How does a binder cover a greasy patch that is hemmed in by charges? This site on a PqqD family chaperone from lasso peptide biosynthesis in Paenibacillaceae poses that problem: its helices and strands present nonpolar side chains among glutamates, lysines and arginine. The binder is a nanobody. All structures and outcomes here come from computer modelling, and none is measured.

Target: MSHSLEFPNRLFTQADGNLVSDMNGEKVMLSIQSGKYYNLGEIGGRIWELIASPLSVGQITDILVNEYEVDPAECSQEVERFIQALSKEQLVRSMDALPE

Starting nanobody: QVQLQESGGGLVQAGGSLRLSCAKSGRPFDFAGMGWFRQAPGKEREFVAAINSNGSSTNYADSVKGRFTILRDKGMNTAYLQMNSLEPEDTAVYYCAAKEIYSPEDEDFDFWGQGTQVTVSS

This is the structural model for those sequences.
């Protein structure tokens, strides 16, 4: 269903095993397992903070649109891309929201 | 759609300078990493330079160190490549590239521009 985006019922949260520092307003992450460093960027760092609790792409997008006065459609695409990038690096856990 | 558009290429004499610009559109936020690559005719595309979002980390190919400087405007859509002391061997199409999550060890980038020609005459 095209109206239900590929993530509408999926929640994302931080995977364990990463050390995170704030360096000049940017989050820098070290994966303990891989030893690889990541720069998340300013907005990527904010998304990382938000998913300390499980959130959907839609929920993250709503928060960012309110915080940054950006176009909702462009913001949603960016959130989706960032979550996909985290997933490729195994930095997030995902789960489906339970049926009500 | 995310798009990257290079500008500032052209013809320059050896020893001269050019400044390339890369503008993004279709994305409201800065990329975690941006970079420049180049490809001469008949050769593989090669890394030139990369920079993280706040400019605190830069990386350069050995062949351009001391001559090229990568920059980006904080909070702006634009990255730059200042190229000084140009040599005929610098002749290539220059591509802007960007990455969602930036690691200095990676040379795989997520987004690519169309390229701008730089020609250095002797």
């Amino acid at each position: 269903m095209s109206h239900s985006l590929e993530f509408p019922n999926r929640l994302f949260t931080q995977a364990d095993g990463n050390l995170v520092s704030d360096m000049n307003g940017e989050k820098v992450m070290l994966s303990i397992q891989s030893g690889k460093y990541y720069n998340l960027g300013e907005i990527g760092g904010r998304i990382w903070e938000l998913i300390a609790s499980p959130l959907s792409v839609g929920q993250i997008t709503d928060i960012l649109v309110n915080e940054y006065e950006v176009d909702p459609a462009e913001c949603s695409q960016e959130v989706e891309r960032f979550i996909q990038a985290l997933s490729k690096e195994q930095l997030v856990r995902s789960m489906d929201a339970l049926p009500e | 759609q995310v798009q990257l558009q290079e500008s500032g290429g052209g013809l320059v004499q050896a020893g001269g300078s050019l400044r390339l610009s890369c503008a993004k559109s279709g994305r409201p936020f800065d990329f975690a990493g941006m970079g420049w690559f180049r490809q001469a005719p008949g050769k593989e595309r090669e890394f030139v330079a990369a920079i993280n979002s706040n400019g605190s980390s830069t990386n350069y190919a050995d062949s351009v160190k001391g001559r090229f400087t990568i920059l980006r405007d904080k909070g702006m859509n634009t990255a730059y490549l200042q190229m000084n002391s140009l040599e005929p061997e610098d002749t290539a199409v220059y591509y802007c590239a960007a990455k969602e999550i930036y690691s200095p060890e990676d040379e795989d980038f997520d987004f690519w521009g169309q390229g701008t020609q730089v020609t250095v005459s002797s």

Numbering runs sequentially along each chain, not by an antibody scheme. Substitutions are always in the binder, and each mutant is made from and compared with the template, the best design so far.

Problem: N52 in CDR2 rests against target N39, while K99 in CDR3 has no steady partner. What do N52S and K99R do?

Solution: Predicted binding is about the same, so the template stays. S52 still meets target N39, R99 grazes target E89, and binder N54 gains hydrogen bonds to target E26, with no net benefit.

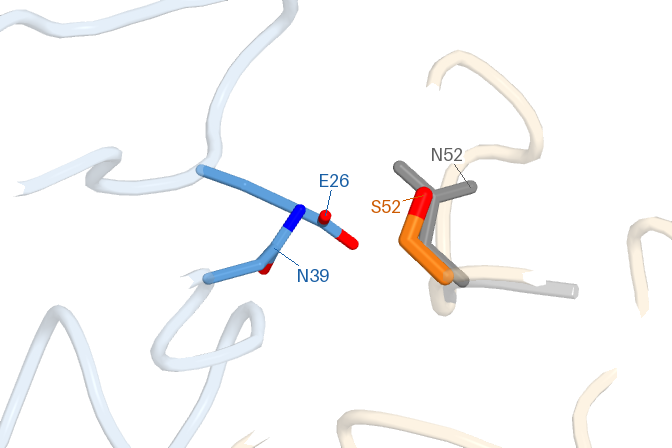
N52S near target E26 and N39, with the old side chain gray, the new one orange and target residues blue. Only one of the repeated predictions is pictured each time, with dashes for its possible hydrogen bonds; the description keeps to bonds found in a majority of the models.

Problem: S53 hydrogen-bonds to target E26, Y102 pairs backbones with target N39, and S103 bonds to the backbone of target Y37. How does S53H with Y102H and S103L fare?

Solution: The modelled interface deteriorates sharply, and no reliable placement emerges. Both serine hydroxyls are gone, which may matter, but the substitutions cannot be judged separately.

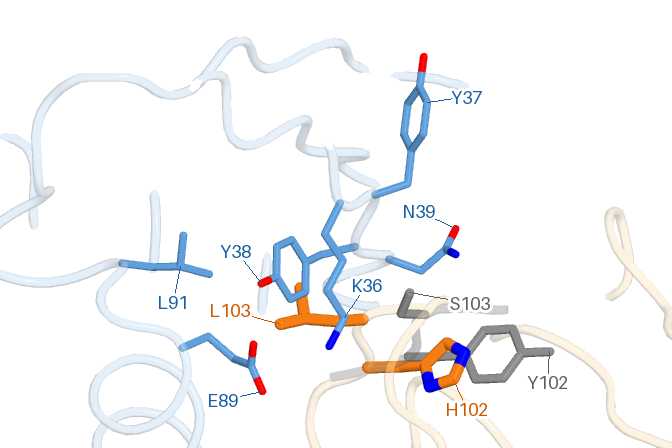
S103L and Y102H, laid onto the template's pose, near target Y37, Y38 and N39.

Problem: R27 in CDR1 forms a salt bridge with target E78, S103 bonds to target Y37, and F111 leans on target R81. What follows from R27F, S103G and F111W?

Solution: This mutant is predicted to bind more weakly. F27 lies against target E74, C75 and E78, W111 stays on target R81, and G103 only skims the strand. Binder F29 shifts from target Y68 and V70 toward L64. The new packing apparently cannot repay the lost polar bonds.

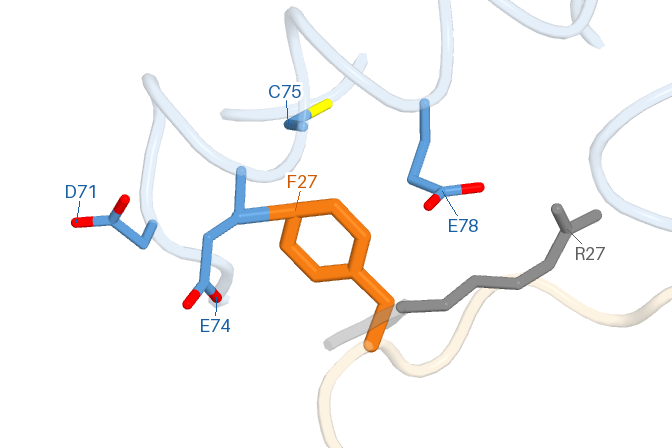
R27F beside target E74, C75 and E78.

Problem: Binder G26 brushes target E74, S53 bonds to target E26, and E100 sits against target R81, near the like charge of E78. Do G26E, S53I and E100Q help or hurt?

Solution: They are expected to hurt badly. Q100 hydrogen-bonds to target E78 and I53 meets target E26 and G41, but binder F29 leaves target Y68 and V70. The added acid near target E74, the lost hydroxyl and the lost charge near target R81 are all plausible costs.

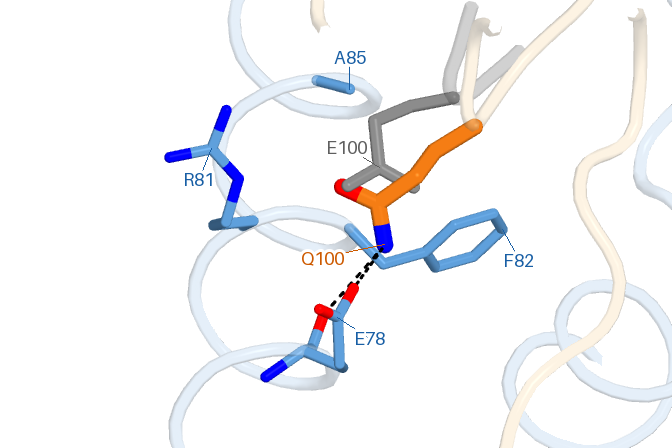
E100Q among target E78, R81, F82 and A85.

Problem: I101 nestles among target Y38, F82, A85 and L86, and P104 lightly touches target Y37 and N39. What about I101L with P104L?

Solution: Predicted binding is far weaker, with no dependable docking. Leucine branches differently from isoleucine and may fit the hollow poorly, or the loop may need proline's rigidity.

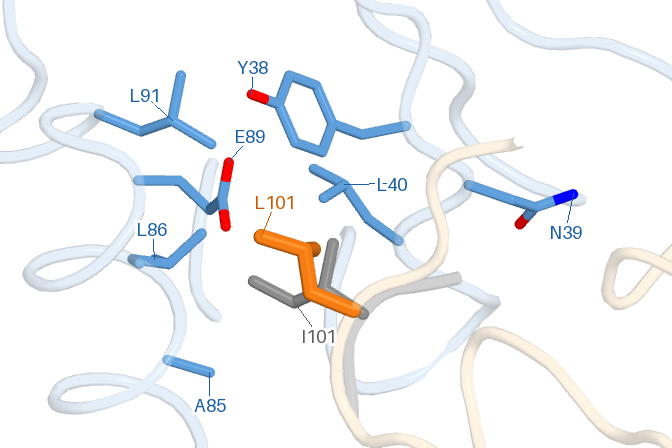
I101L near target Y38, L40, A85 and L86.

Problem: Binder G26 just reaches target E74, and A32 contacts target L40. What is the effect of G26W and A32T?

Solution: The modelled interface deteriorates. W26 lies on target E74 and T32 bonds to the backbone of target N39, yet binder F29 again trades target Y68 and V70 for L64. The extra bulk may push CDR1 out of its seat.

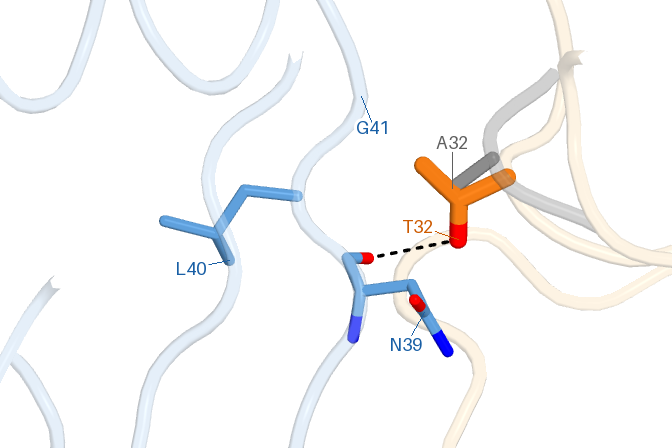
A32T beside target N39, L40 and G41.

Problem: F29 fits among target I43, Y68, V70, C75 and E78, and S103 bonds to the backbone of target Y37. How do F29L and S103D perform?

Solution: The pair is expected to hurt greatly, and the model cannot place the binder with confidence. Leucine may underfill the pocket, while aspartate cannot donate a hydrogen bond as serine does.

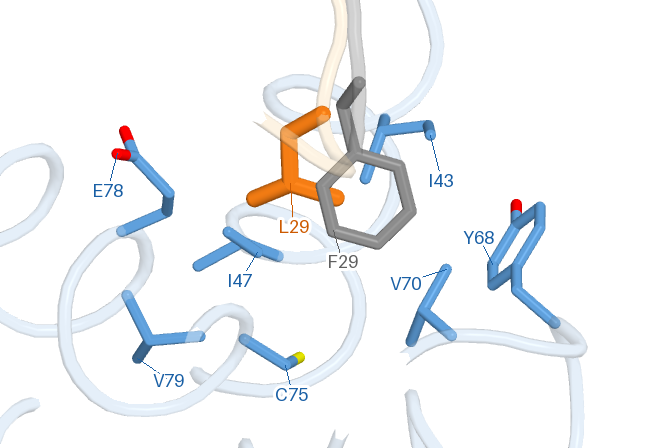
F29L among target I43, Y68, V70, C75 and E78.

Problem: Y102 runs along target N39, and F111 rests on target R81. What happens with Y102R and F111L?

Solution: The mutant is predicted to bind much more weakly and finds no settled position. Backbone pairing needs no particular side chain in principle, so the lost aromatic surfaces may be responsible.

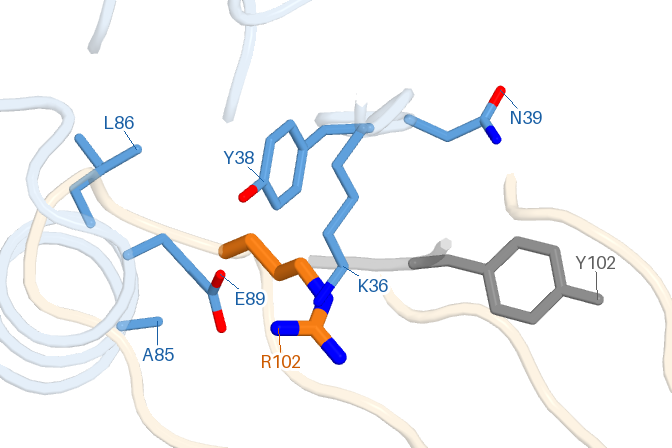
Y102R, laid onto the template's pose, near target K36, Y38 and N39.

Problem: R27 pairs with target E78, and A32 touches target L40. Where do R27H and A32K lead?

Solution: The modelled interface deteriorates severely, leaving the arrangement uncertain. Histidine is shorter than arginine and mostly neutral, and lysine probably brings too much length and charge to a tight nonpolar spot.

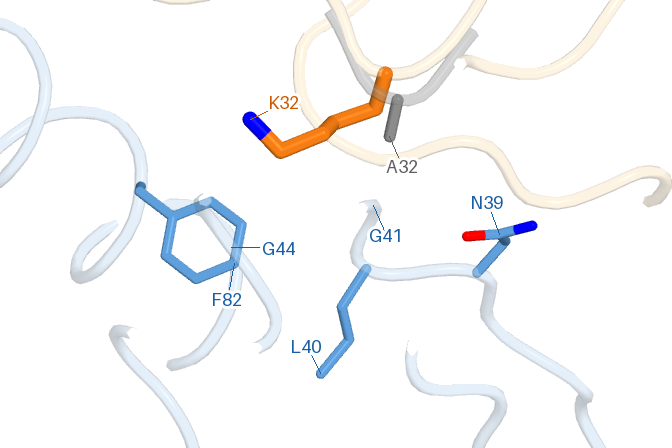
A32K near target N39, L40 and G41.

Problem: N52 contacts target N39. D106 forms a salt bridge with target K36 but lies near the like charge of target E89, and E107 has no regular partner. What comes of N52S, D106S and E107R?

Solution: This mutant is predicted to bind more tightly and becomes the template. S52 only skims target N39, binder N54 bonds to target E26, and neither S106 nor R107 holds a steady contact. Those N54 bonds brought no gain earlier, so a less negative CDR3 facing an acidic target is a plausible reason, though no substitution is isolated.

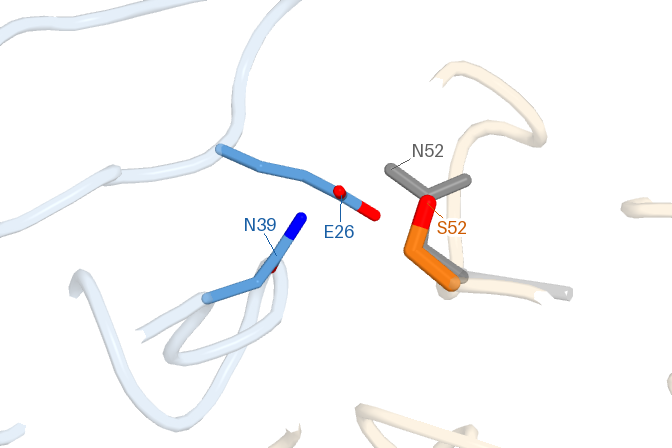
N52S with target E26 and N39.

Problem: F29 occupies the pocket beside target I43 and Y68, and F111 covers target R81. What do F29S and F111L bring?

Solution: Far weaker binding is predicted, without a trustworthy docked structure. Serine would leave the pocket largely empty, though the ring lost at 111 may also count.

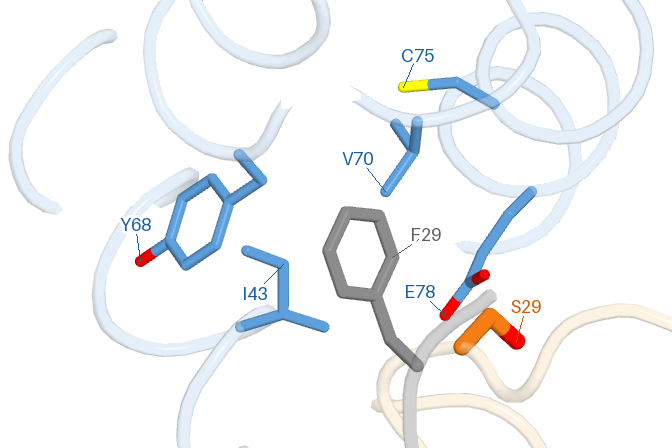
F29S, laid onto the template's pose, among target I43, Y68, V70, C75 and E78.

Problem: D30 grazes target I43, A32 meets target L40, and E100 lies against target R81 and A85. How does the template respond to D30S, A32P and E100Q?

Solution: The modelled interface deteriorates markedly. P32 keeps target L40, but S30 loses touch and Q100 makes only faint contacts. Binder I101 lets go of target L40, and binder D108 loses a salt bridge with target K88, suggesting that CDR3 loosens.

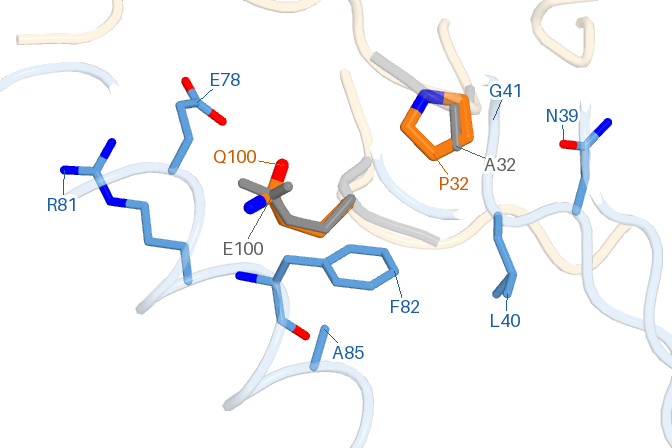
E100Q and A32P near target L40, E78, R81 and F82.

Problem: R27 bridges to target E78 but also sits near the positive target R81. What does R27S do alone?

Solution: It is expected to hurt. S27 hydrogen-bonds to target E78, and binder E100 gains a salt bridge with target R81. Arginine's reach and charge seem to be worth more than both.

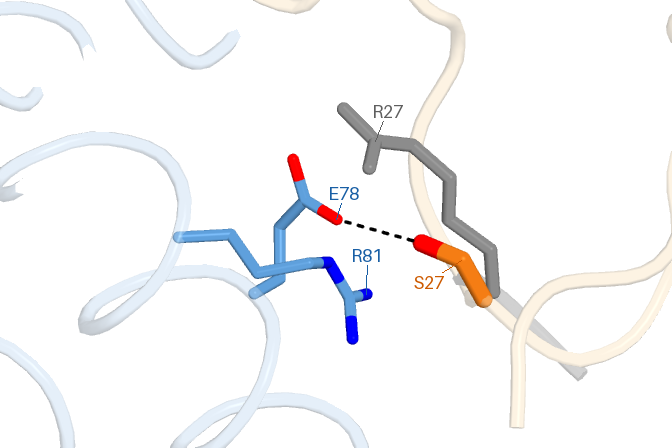
R27S beside target E78 and R81.

Problem: E100 contacts target R81 and A85, with the negative target E78 close by. What does reversing its charge with E100K do?

Solution: Predicted binding falls steeply, and the model settles on no clear position. Both mutants carrying glutamine here also fare very poorly, so attraction to target R81 probably outweighs repulsion from target E78.

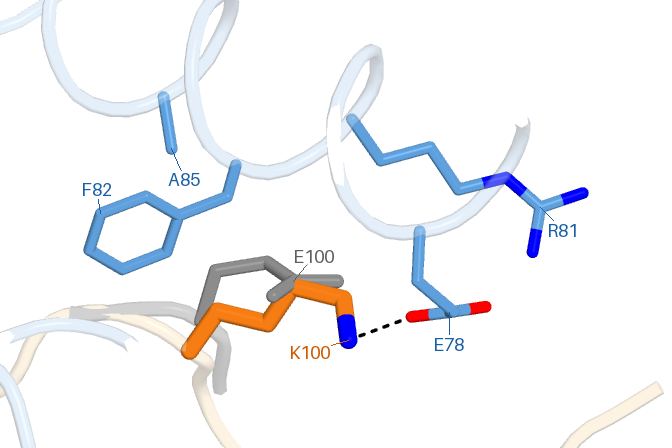
E100K among target E78, R81, F82 and A85.

Problem: F29 sits in its pocket by target I43 and Y68, S103 bonds to target Y37, and E105 has no lasting contact. What results from F29M, S103F and E105W?

Solution: The mutant is predicted to bind more weakly, and it docks differently. M29 merely brushes target E69, while F103 and W105 lie on target F82, with F103 also reaching target I43. The new rings seem to claim the nonpolar patch in a poorer arrangement.

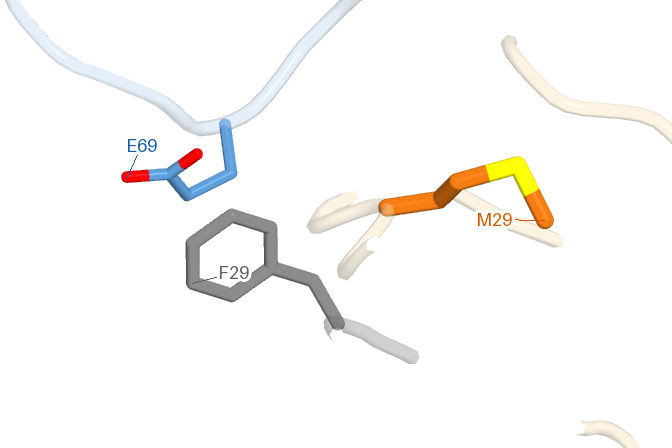
F29M near target E69, with the old binder laid onto the new pose.

Problem: P28 rests on target V70 and E74, F29 lies by target I43 and Y68, and I101 lodges among target Y38, L40, F82, A85 and L86. What about P28N, F29Y and I101F?

Solution: Together they are expected to do serious harm, and no convincing complex appears. A buried hydroxyl at 29 or an oversized ring at 101 could each explain it.

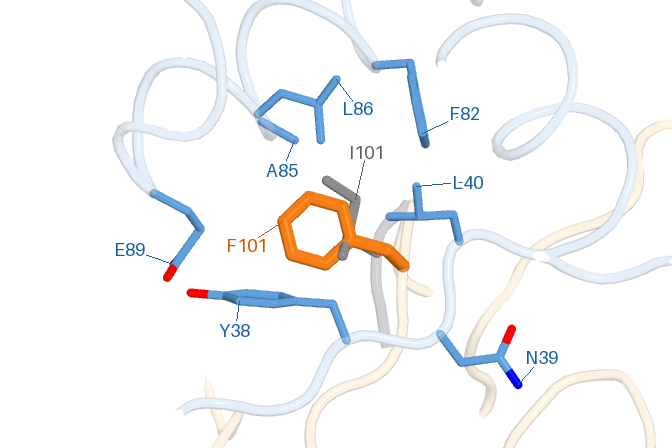
I101F among target Y38, L40, F82, A85 and L86.

Problem: P28 touches target V70 and E74, K99 has no steady partner, and S103 bonds to target Y37. How do P28K, K99G and S103N compare?

Solution: The modelled interface holds about level, and the template is retained. K28 keeps target V70, N103 leans on target Y38, and binder R27 loses its packing with target E78. Either these changes are tolerated or their effects cancel.

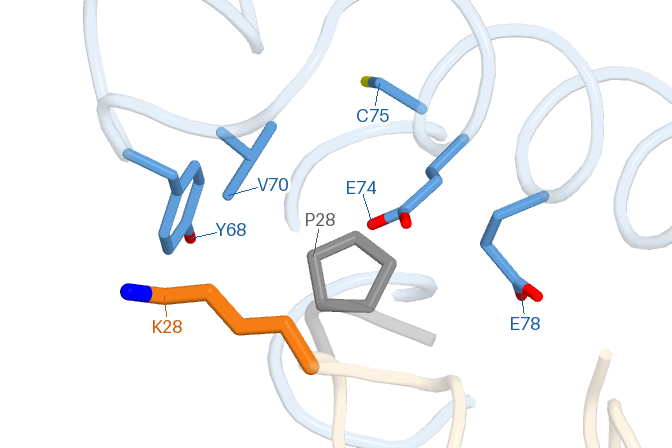
P28K near target V70, E74 and E78.

Problem: K99 still makes no consistent contact. What does K99R do on its own?

Solution: It is expected to help, and it joins the template. R99 forms a salt bridge with target E89, which it only grazed in the first mutant. The intervening loss of binder D106 and E107 may free arginine to reach that glutamate.

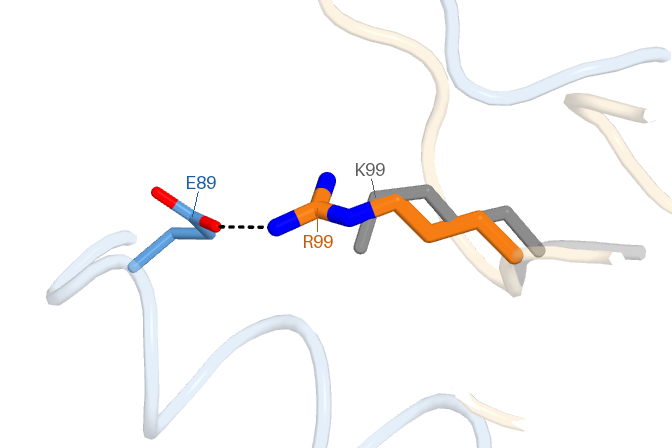
K99R with target E89.

Problem: P28 now lies against target V70, E74 and E78, and F109 has no stable contact. What is the outcome of P28K with F109Y?

Solution: The modelled interface improves, and both substitutions are kept. K28 stays on target V70, and the backbones of K28 and F29 hydrogen-bond to target E78. Binder E100 is no longer close to that acid, although binder D108 nears target E89. Unlike proline, lysine has a backbone NH to donate, a plausible benefit. Still, P28K gave no net gain in its earlier combination, and Y109 may contribute without touching the target.

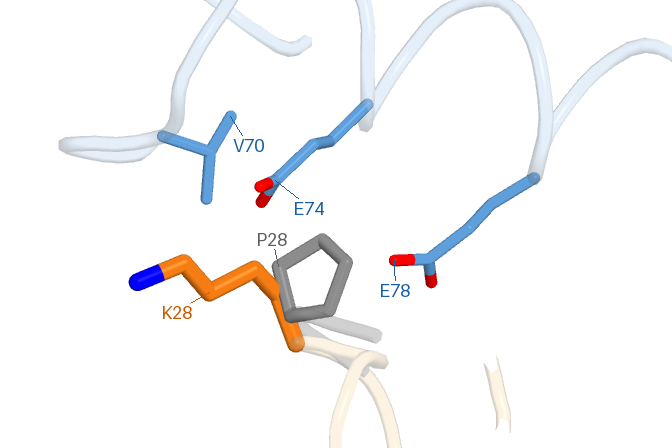
P28K beside target V70, E74 and E78.

That mutant is the best overall, carrying P28K, N52S, K99R, D106S, E107R and F109Y. Its interface is modelled with confidence, and it is predicted to bind far more tightly than the starting nanobody.

Final nanobody: QVQLQESGGGLVQAGGSLRLSCAKSGRKFDFAGMGWFRQAPGKEREFVAAISSNGSSTNYADSVKGRFTILRDKGMNTAYLQMNSLEPEDTAVYYCAAREIYSPESRDYDFWGQGTQVTVSS

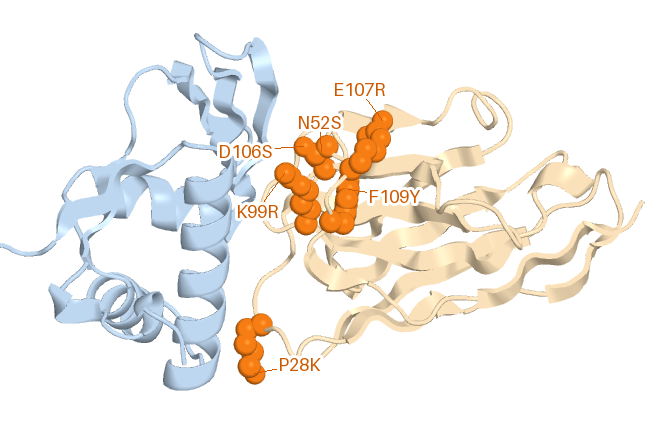
The final complex, with the target pale blue, the binder pale orange and side chains that differ from the start as orange spheres.

So what does this target want? The predictions favor two nonpolar anchors on the binder: phenylalanine at 29, against target I43, Y68 and V70, and isoleucine at 101, among target Y38, L40, F82, A85 and L86. They also favor a small alanine at 32, Y102 and S103 along the target's Y37 to N39 strand, and S53 and N54 bonding to target E26.

Around the rim, they favor arginine at 27 and backbone donors at 28 and 29 for target E78, arginine at 99 for target E89, and glutamate at 100 with phenylalanine at 111 beside target R81. Less negative charge at 106 and 107 also appears useful.

The models argue against resizing the anchors, crowding positions 26 and 32, placing large nonpolar groups at 103, and removing the charge at 27 or 100. The evidence is firmest for 27, 99 and 100, where substitutions are tested singly, and the rest is inferred from combinations.